# Mutating a minibinder against an archaeal ribonuclease HI

The binder covers a mixed surface on an archaeal ribonuclease HI family protein: a hydrophobic patch around a tryptophan, flanked by lysines on one side and by polar groups and arginines on another. It is a helical minibinder of 69 residues.

Target sequence: MNTDDIYVYTDGASRGNPGDSASAYCIVRNDTILYEEASYIGVSTNNVAEYTAVILGLEKAKDFTRGPVVVVSDSQLVIFQLRGTWKVKTPHLRPLHEKVRSQATHFSSVTFTHVRRTDPLITHVDALANKKLDDEAEF

Starting binder: MSERTREGLFRLMAAQAGEDEEADKAVDERLTSLQIDTFGTIFNNYHQNDGELSEEDIAALNAIIAAIE

Co-folded model of the target and the binder:
């Protein structure tokens, strides 16, 4: 891990599939969280929430760097599609995939990395998304 | 997981990877957008759980497999 690179840890959560959904991310450099945010995104699927977390995280990463970015997700589907290994056959995911590809051109490079759900920063981001959903359900 | 379910899972994975044109066409012609999305979630669970799927995921997967047979 290059500690000077910007890492974007992402996670999506949904209560039902489809159901109430939230996307969360954190921006990390030198093992320090520089920024984190969770957003309610409406009724959607878990995969939409996963993609939306990448979109929101990359948009925020523009405030920190034009250099290399590493996107980290526990979604093999999203990572395989972004790497080009899998087709994007789902019509509602295709525009999201295109948006991520467009955002990636802002940076000198973007690497899409899959990790297990037990990764500590993925666990942290998952907690942010679920808290957003808990807070949303109160209203 | 039964042999049929496992074979169907790998056929669906091959379709997504562009490695099975017949399965690719069947997915496009016979599955709803939600079913294709759901398969993606099942695929993620398969990998996260070291090749194990819940009874719920197996039932949903079998319905998807049946739709493209």

Nothing here is measured: all structures are computed, and each effect is judged by a structure prediction model's interface score. Each variant is made from the baseline, the best design so far, and mutations always refer to the binder.

## 1. F43M

F43, in helix 3, lies against target Q76, L77, F80 and W86. The variant scores level with the baseline and is not kept. M43 retains only the W86 contact, while binder I36 settles against target K89 and T90. A flexible hydrophobic chain seems an adequate substitute for the ring.

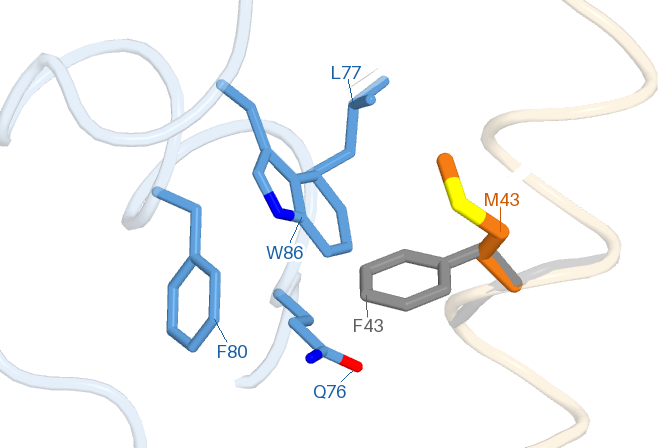
F43M beside target Q76, L77, F80 and W86, with the old side chain gray, the new one orange and target residues blue. Dashes in these pictures mark polar contacts in a single prediction; some don't hold up in repeat predictions, and the text doesn't count them.

## 2. I36F and N44I

In helix 3, I36 grazes target K89 and T90, while N44 hydrogen-bonds to target S75 and the backbone of Q76 and L77. Predicted affinity decreases sharply, and the binder cannot be placed reliably. Isoleucine cannot make those side-chain hydrogen bonds, but either mutation could be responsible.

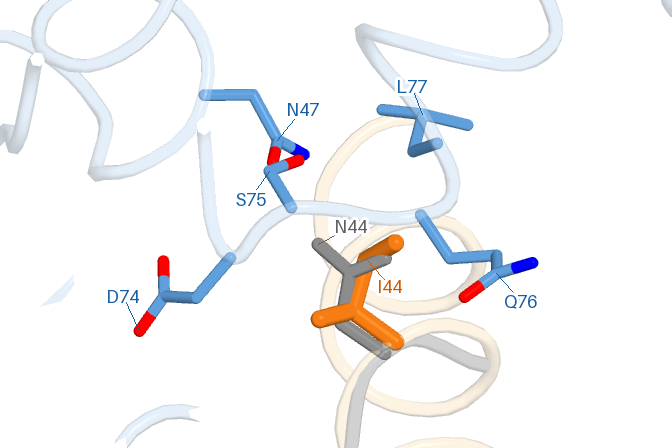
N44I, overlaid on the baseline pose, near target S75, Q76 and L77.

## 3. F43Y

This mutation adds a hydroxyl to the ring that rests on target L77, F80 and W86. It is inferior by the score. The binding mode becomes uncertain; possibly the patch has no room or partner for the hydroxyl.

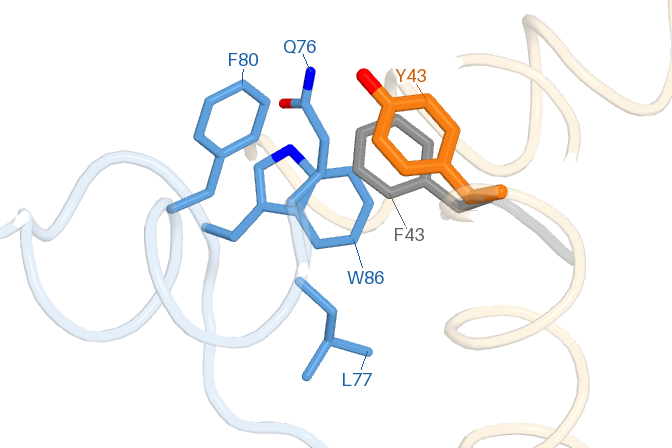
F43Y with target Q76, L77, F80 and W86.

## 4. D37Y and F43K

D37, in helix 3, hydrogen-bonds to target T45, N47 and H92, and F43 covers the hydrophobic patch. The pair scores far below the baseline, with no dependable docking. Disrupting a polar network and putting a charge on that patch are both plausible costs.

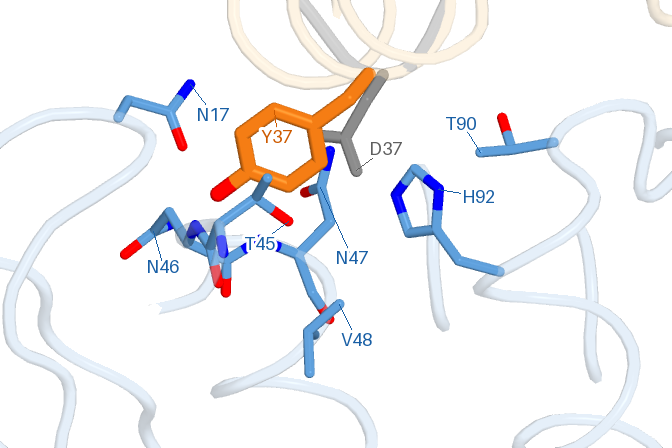
D37Y, overlaid on the baseline pose, near target T45, N47 and H92.

## 5. D24K

D24, in helix 2, forms salt bridges with target K87 and K89. Reversing its charge is expected to hurt badly. No trustworthy complex emerges, probably because attraction to the lysines turns into repulsion.

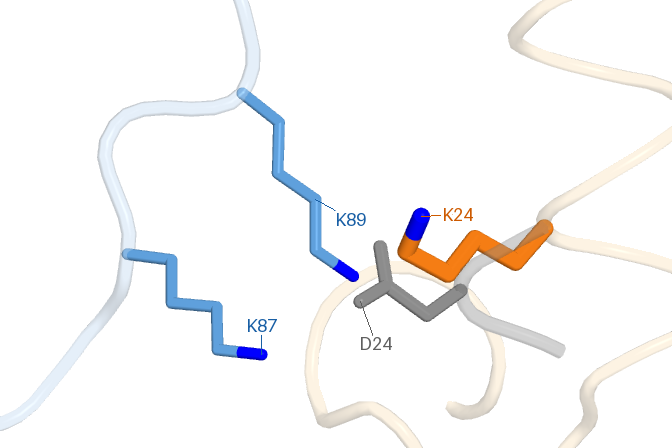
D24K with target K87 and K89.

## 6. I36Y and Q48V

I36 sits lightly beside target K89 and T90. Q48, in helix 3, hydrogen-bonds to the backbone of target D74 and R117 and lies along R116 and R117. The variant is far inferior by the score, and its placement is unresolved. Valine lacks glutamine's reach and amide, though the bulky tyrosine may also contribute.

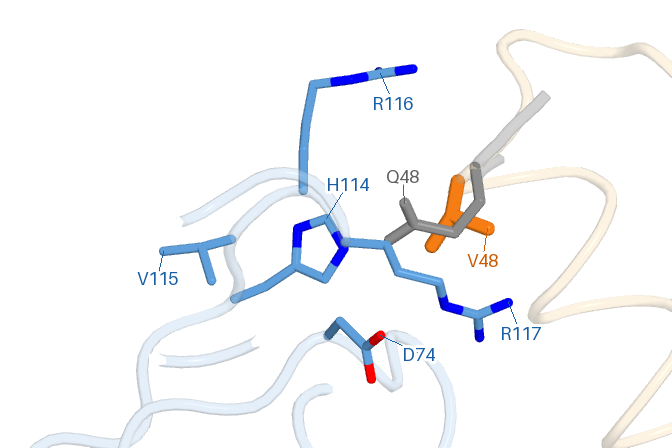
Q48V, overlaid on the baseline pose, near target D74, R116 and R117.

## 7. F43I

Isoleucine replaces the ring contacting target Q76, L77, F80 and W86. Predicted affinity decreases, and the model is unsure where the binder sits. Since methionine is tolerated, shape may matter: a short, β-branched chain might not reach W86.

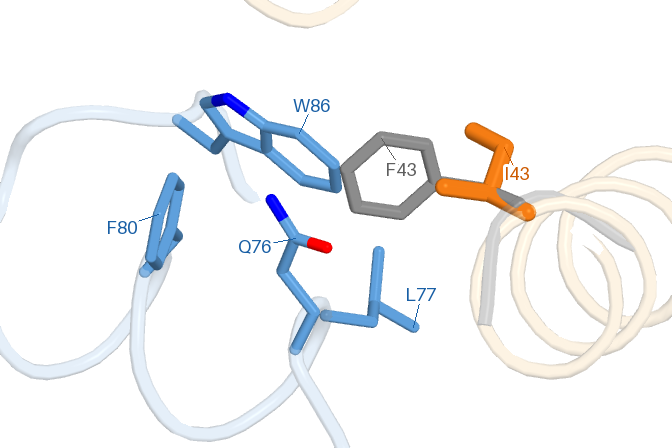
F43I among target Q76, L77, F80 and W86.

## 8. Q16V

Q16, in helix 1, leans on target W86 and K89 and makes a backbone-to-backbone hydrogen bond with K87. This variant scores below the baseline. Its geometry is unreliable, but valine may be too short to cover the same surface.

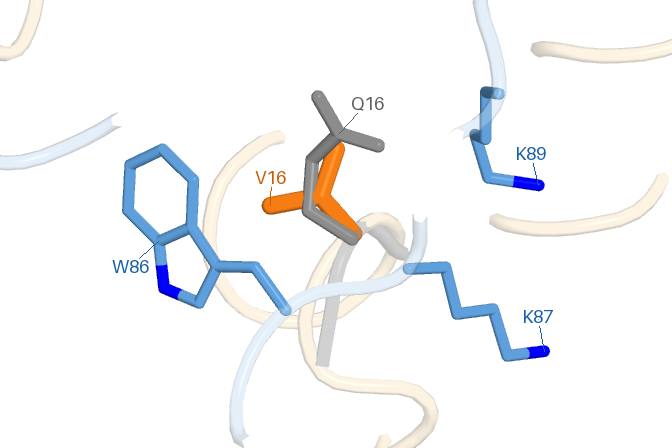
Q16V with target W86, K87 and K89.

## 9. V27W

V27, in helix 2, touches target K89. Tryptophan here is expected to hurt. The prediction settles on no clear arrangement; the indole may crowd the lysine and its acidic partners.

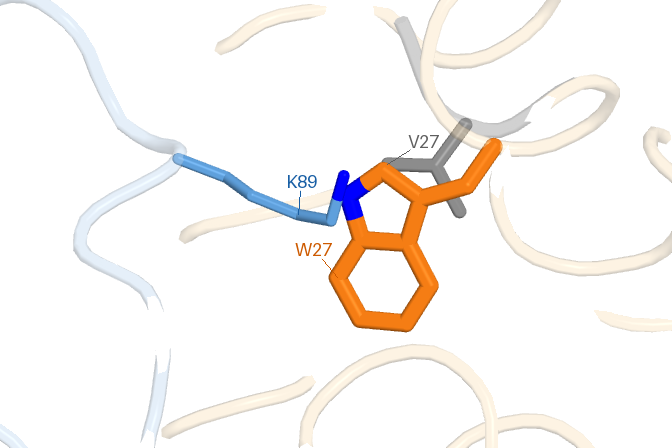
V27W beside target K89.

## 10. Q16Y and E19T

Q16 contacts target W86, K87 and K89, whereas E19, in a loop, has no lasting target contact. Predicted affinity increases greatly, and both mutations enter the baseline.

Y16 preserves the glutamine's contacts, and T19 stays off the target. Binder I36 now rests on target K89 and T90, binder D37 also reaches T90, and binder Q48 loses its packing against target R116. An aromatic ring plausibly suits the tryptophan and the lysine's hydrocarbon stem, but neither mutation is tested alone.

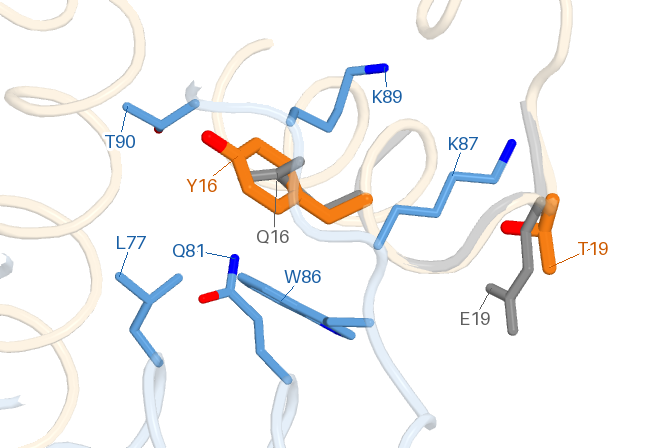
Q16Y and E19T, with target residues including W86, K87 and K89.

## 11. Q48N

Q48 now hydrogen-bonds to target D74, R116 and R117. Shortening it leaves predicted affinity essentially unchanged, so glutamine stays. N48 keeps the bond to the D74 backbone and still lies against R117, which may be enough.

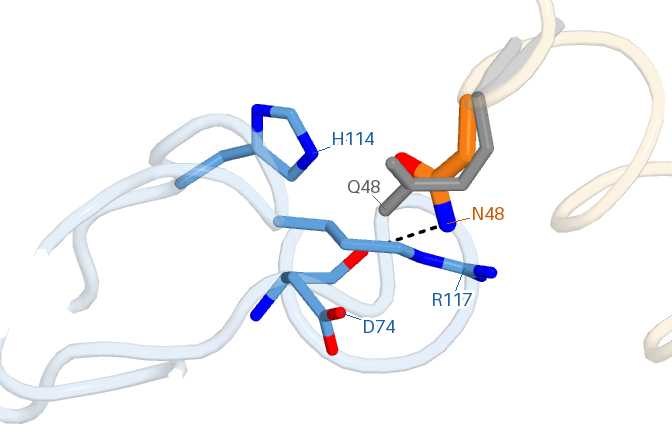
Q48N with target D74, H114 and R117.

## 12. N44T

N44 bonds to target S75 and the backbone of Q76 and L77. The threonine variant is inferior by the score. T44 keeps the backbone bonds but loses the one to S75, and binder T41 loses its bond to target N17. New contacts elsewhere, including binder N45 to target R117, apparently do not compensate.

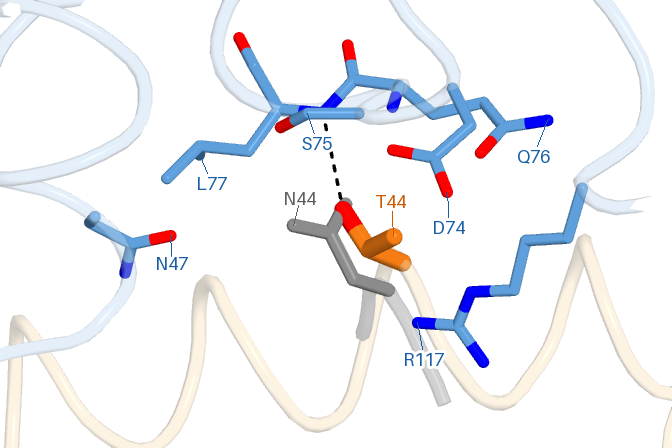
N44T with target S75, Q76 and L77.

## 13. G40E and F43L

G40, in helix 3, skims target N47 and L77, next to the patch under F43. Together the mutations are expected to hurt severely. E40 touches L77 and bonds to target T90, while L43 keeps only W86. Binder L34, I36 and D37 lose contacts with target P18, T90 and T45, respectively. The helix seems displaced, though the pair cannot show by which mutation.

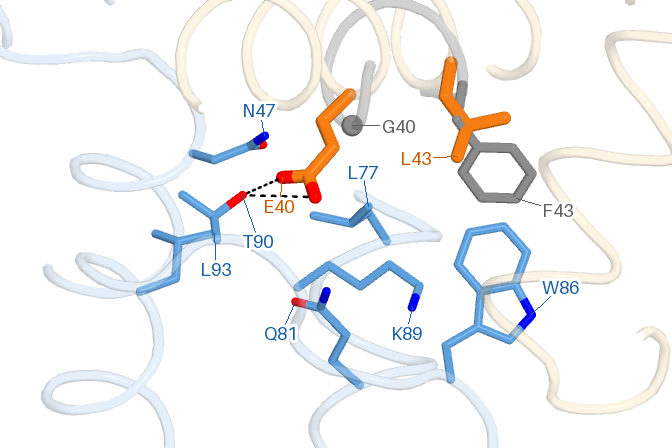
G40E and F43L near target N47, L77, W86 and T90.

## 14. H47V

Binder H47, in helix 3, rests against target Q76. The variant scores above the baseline and replaces it. V47 keeps that contact, and neighboring Q48 gains hydrogen bonds to target H114 and the V115 backbone, plus packing against R116. The smaller side chain may let the glutamine settle closer.

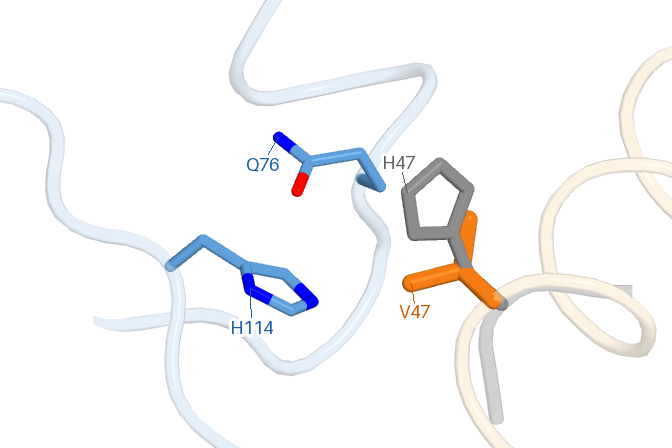
H47V with target Q76 and H114.

## 15. N44D

Aspartate replaces the asparagine bonded to target S75, Q76 and L77. The score barely moves, and the baseline stands. D44 reproduces every contact, suggesting that this site needs a hydrogen-bond acceptor of this shape, charged or not.

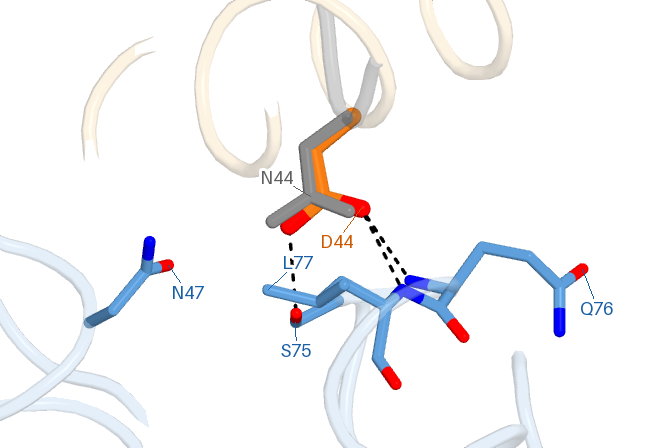
N44D beside target S75, Q76 and L77.

## 16. V27Q and D28W

Both helix 2 residues meet target K89, V27 by packing and D28 through a salt bridge. Predicted affinity falls steeply. Q27 has no steady contact, and W28 merely lies against the lysine. Binder E21 gains a salt bridge to target K87, but binder Y16 loses its backbone bond there and binder M13 leaves target W86. Losing the acid may drive this rearrangement, although the two effects cannot be separated.

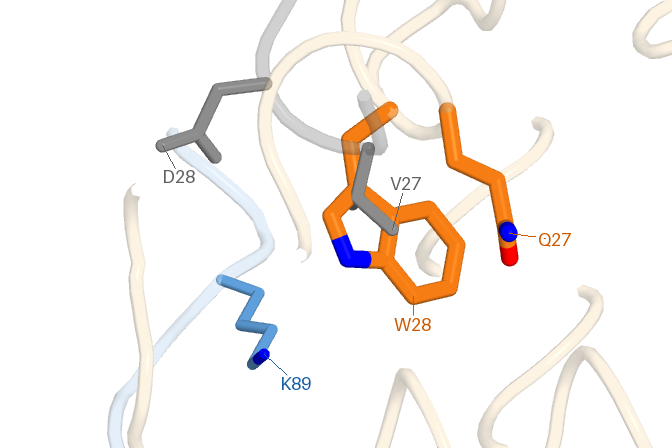
V27Q and D28W around target K89.

## 17. Q48F

Q48 currently hydrogen-bonds to target D74, H114, V115, R116 and R117. Phenylalanine scores below the baseline. It touches D74 and R117 but makes none of those bonds, which likely accounts for the decline.

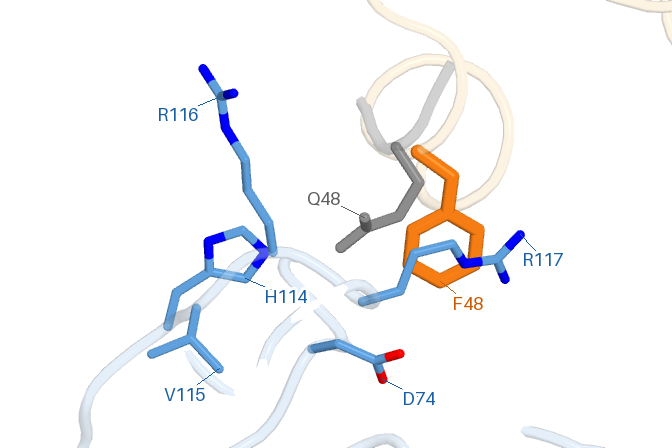
Q48F with target D74, H114, V115, R116 and R117.

## 18. G40Q

G40 makes only glancing contact with target N47 and L77. This single mutation is far inferior by the score. Q40 presses on L77, while binder Y16, L34 and I36 lose target L77, P18 and T90, respectively. As with the earlier E40 variant, the losses suggest that a long side chain wedges the surfaces apart.

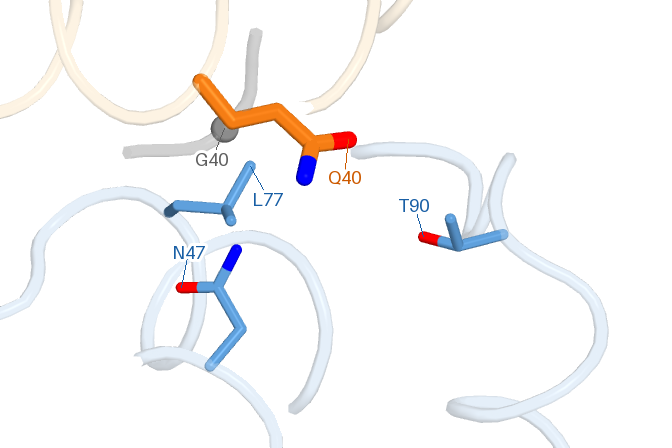
G40Q near target N47, L77 and T90.

## 19. D37L

D37 hydrogen-bonds to target T45, N47 and H92 and also touches T90. With leucine, predicted affinity decreases sharply. L37 contacts only T45, and binder Y16, L34 and I36 again lose contacts. The carboxylate's bonds probably hold this part of the helix in place.

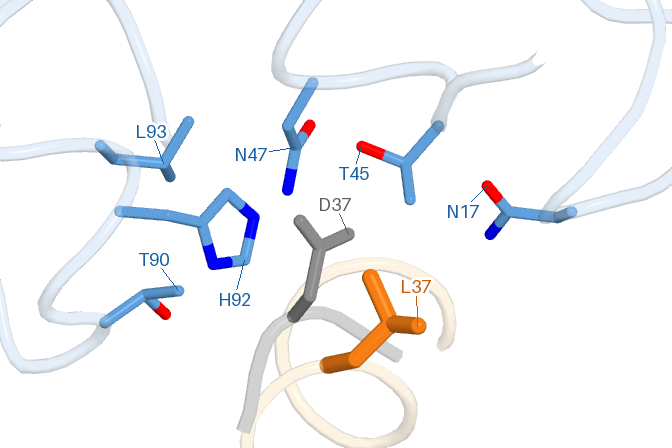
D37L with target T45, N47, T90 and H92.

## The resulting design

The best design carries Q16Y, E19T and H47V. It scores far above the start, and its interface is predicted with confidence.

Final binder: MSERTREGLFRLMAAYAGTDEEADKAVDERLTSLQIDTFGTIFNNYVQNDGELSEEDIAALNAIIAAIE

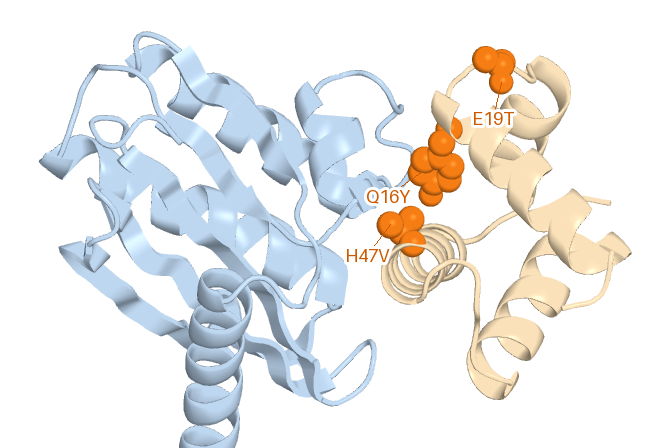
The final complex, with the target pale blue, the binder pale orange and the changed side chains as orange spheres.

## What the predictions favor

On the hydrophobic patch around target W86, the predictions favor phenylalanine at binder position 43, with methionine tolerated and tyrosine or isoleucine disfavored. Binder M13 and Y16 also cover W86. Tyrosine at 16 is supported only together with T19, and valine there is disfavored.

Target K87 and K89 call for acidic partners. Keep binder D24 and, on less direct evidence, D28. Avoid a positive charge at 24 or a residue as bulky as tryptophan at 27.

Along helix 3, the favored polar anchors are D37 for target T45, N47 and H92, asparagine or aspartate at 44 for target S75 and the adjoining backbone, and glutamine or asparagine at 48 for target D74 and R117. Avoid hydrophobic replacements for these anchors, and threonine at 44. Between them, compact residues are preferred: valine over histidine at 47, and glycine at 40, where a long side chain appears to cost more contacts than it adds.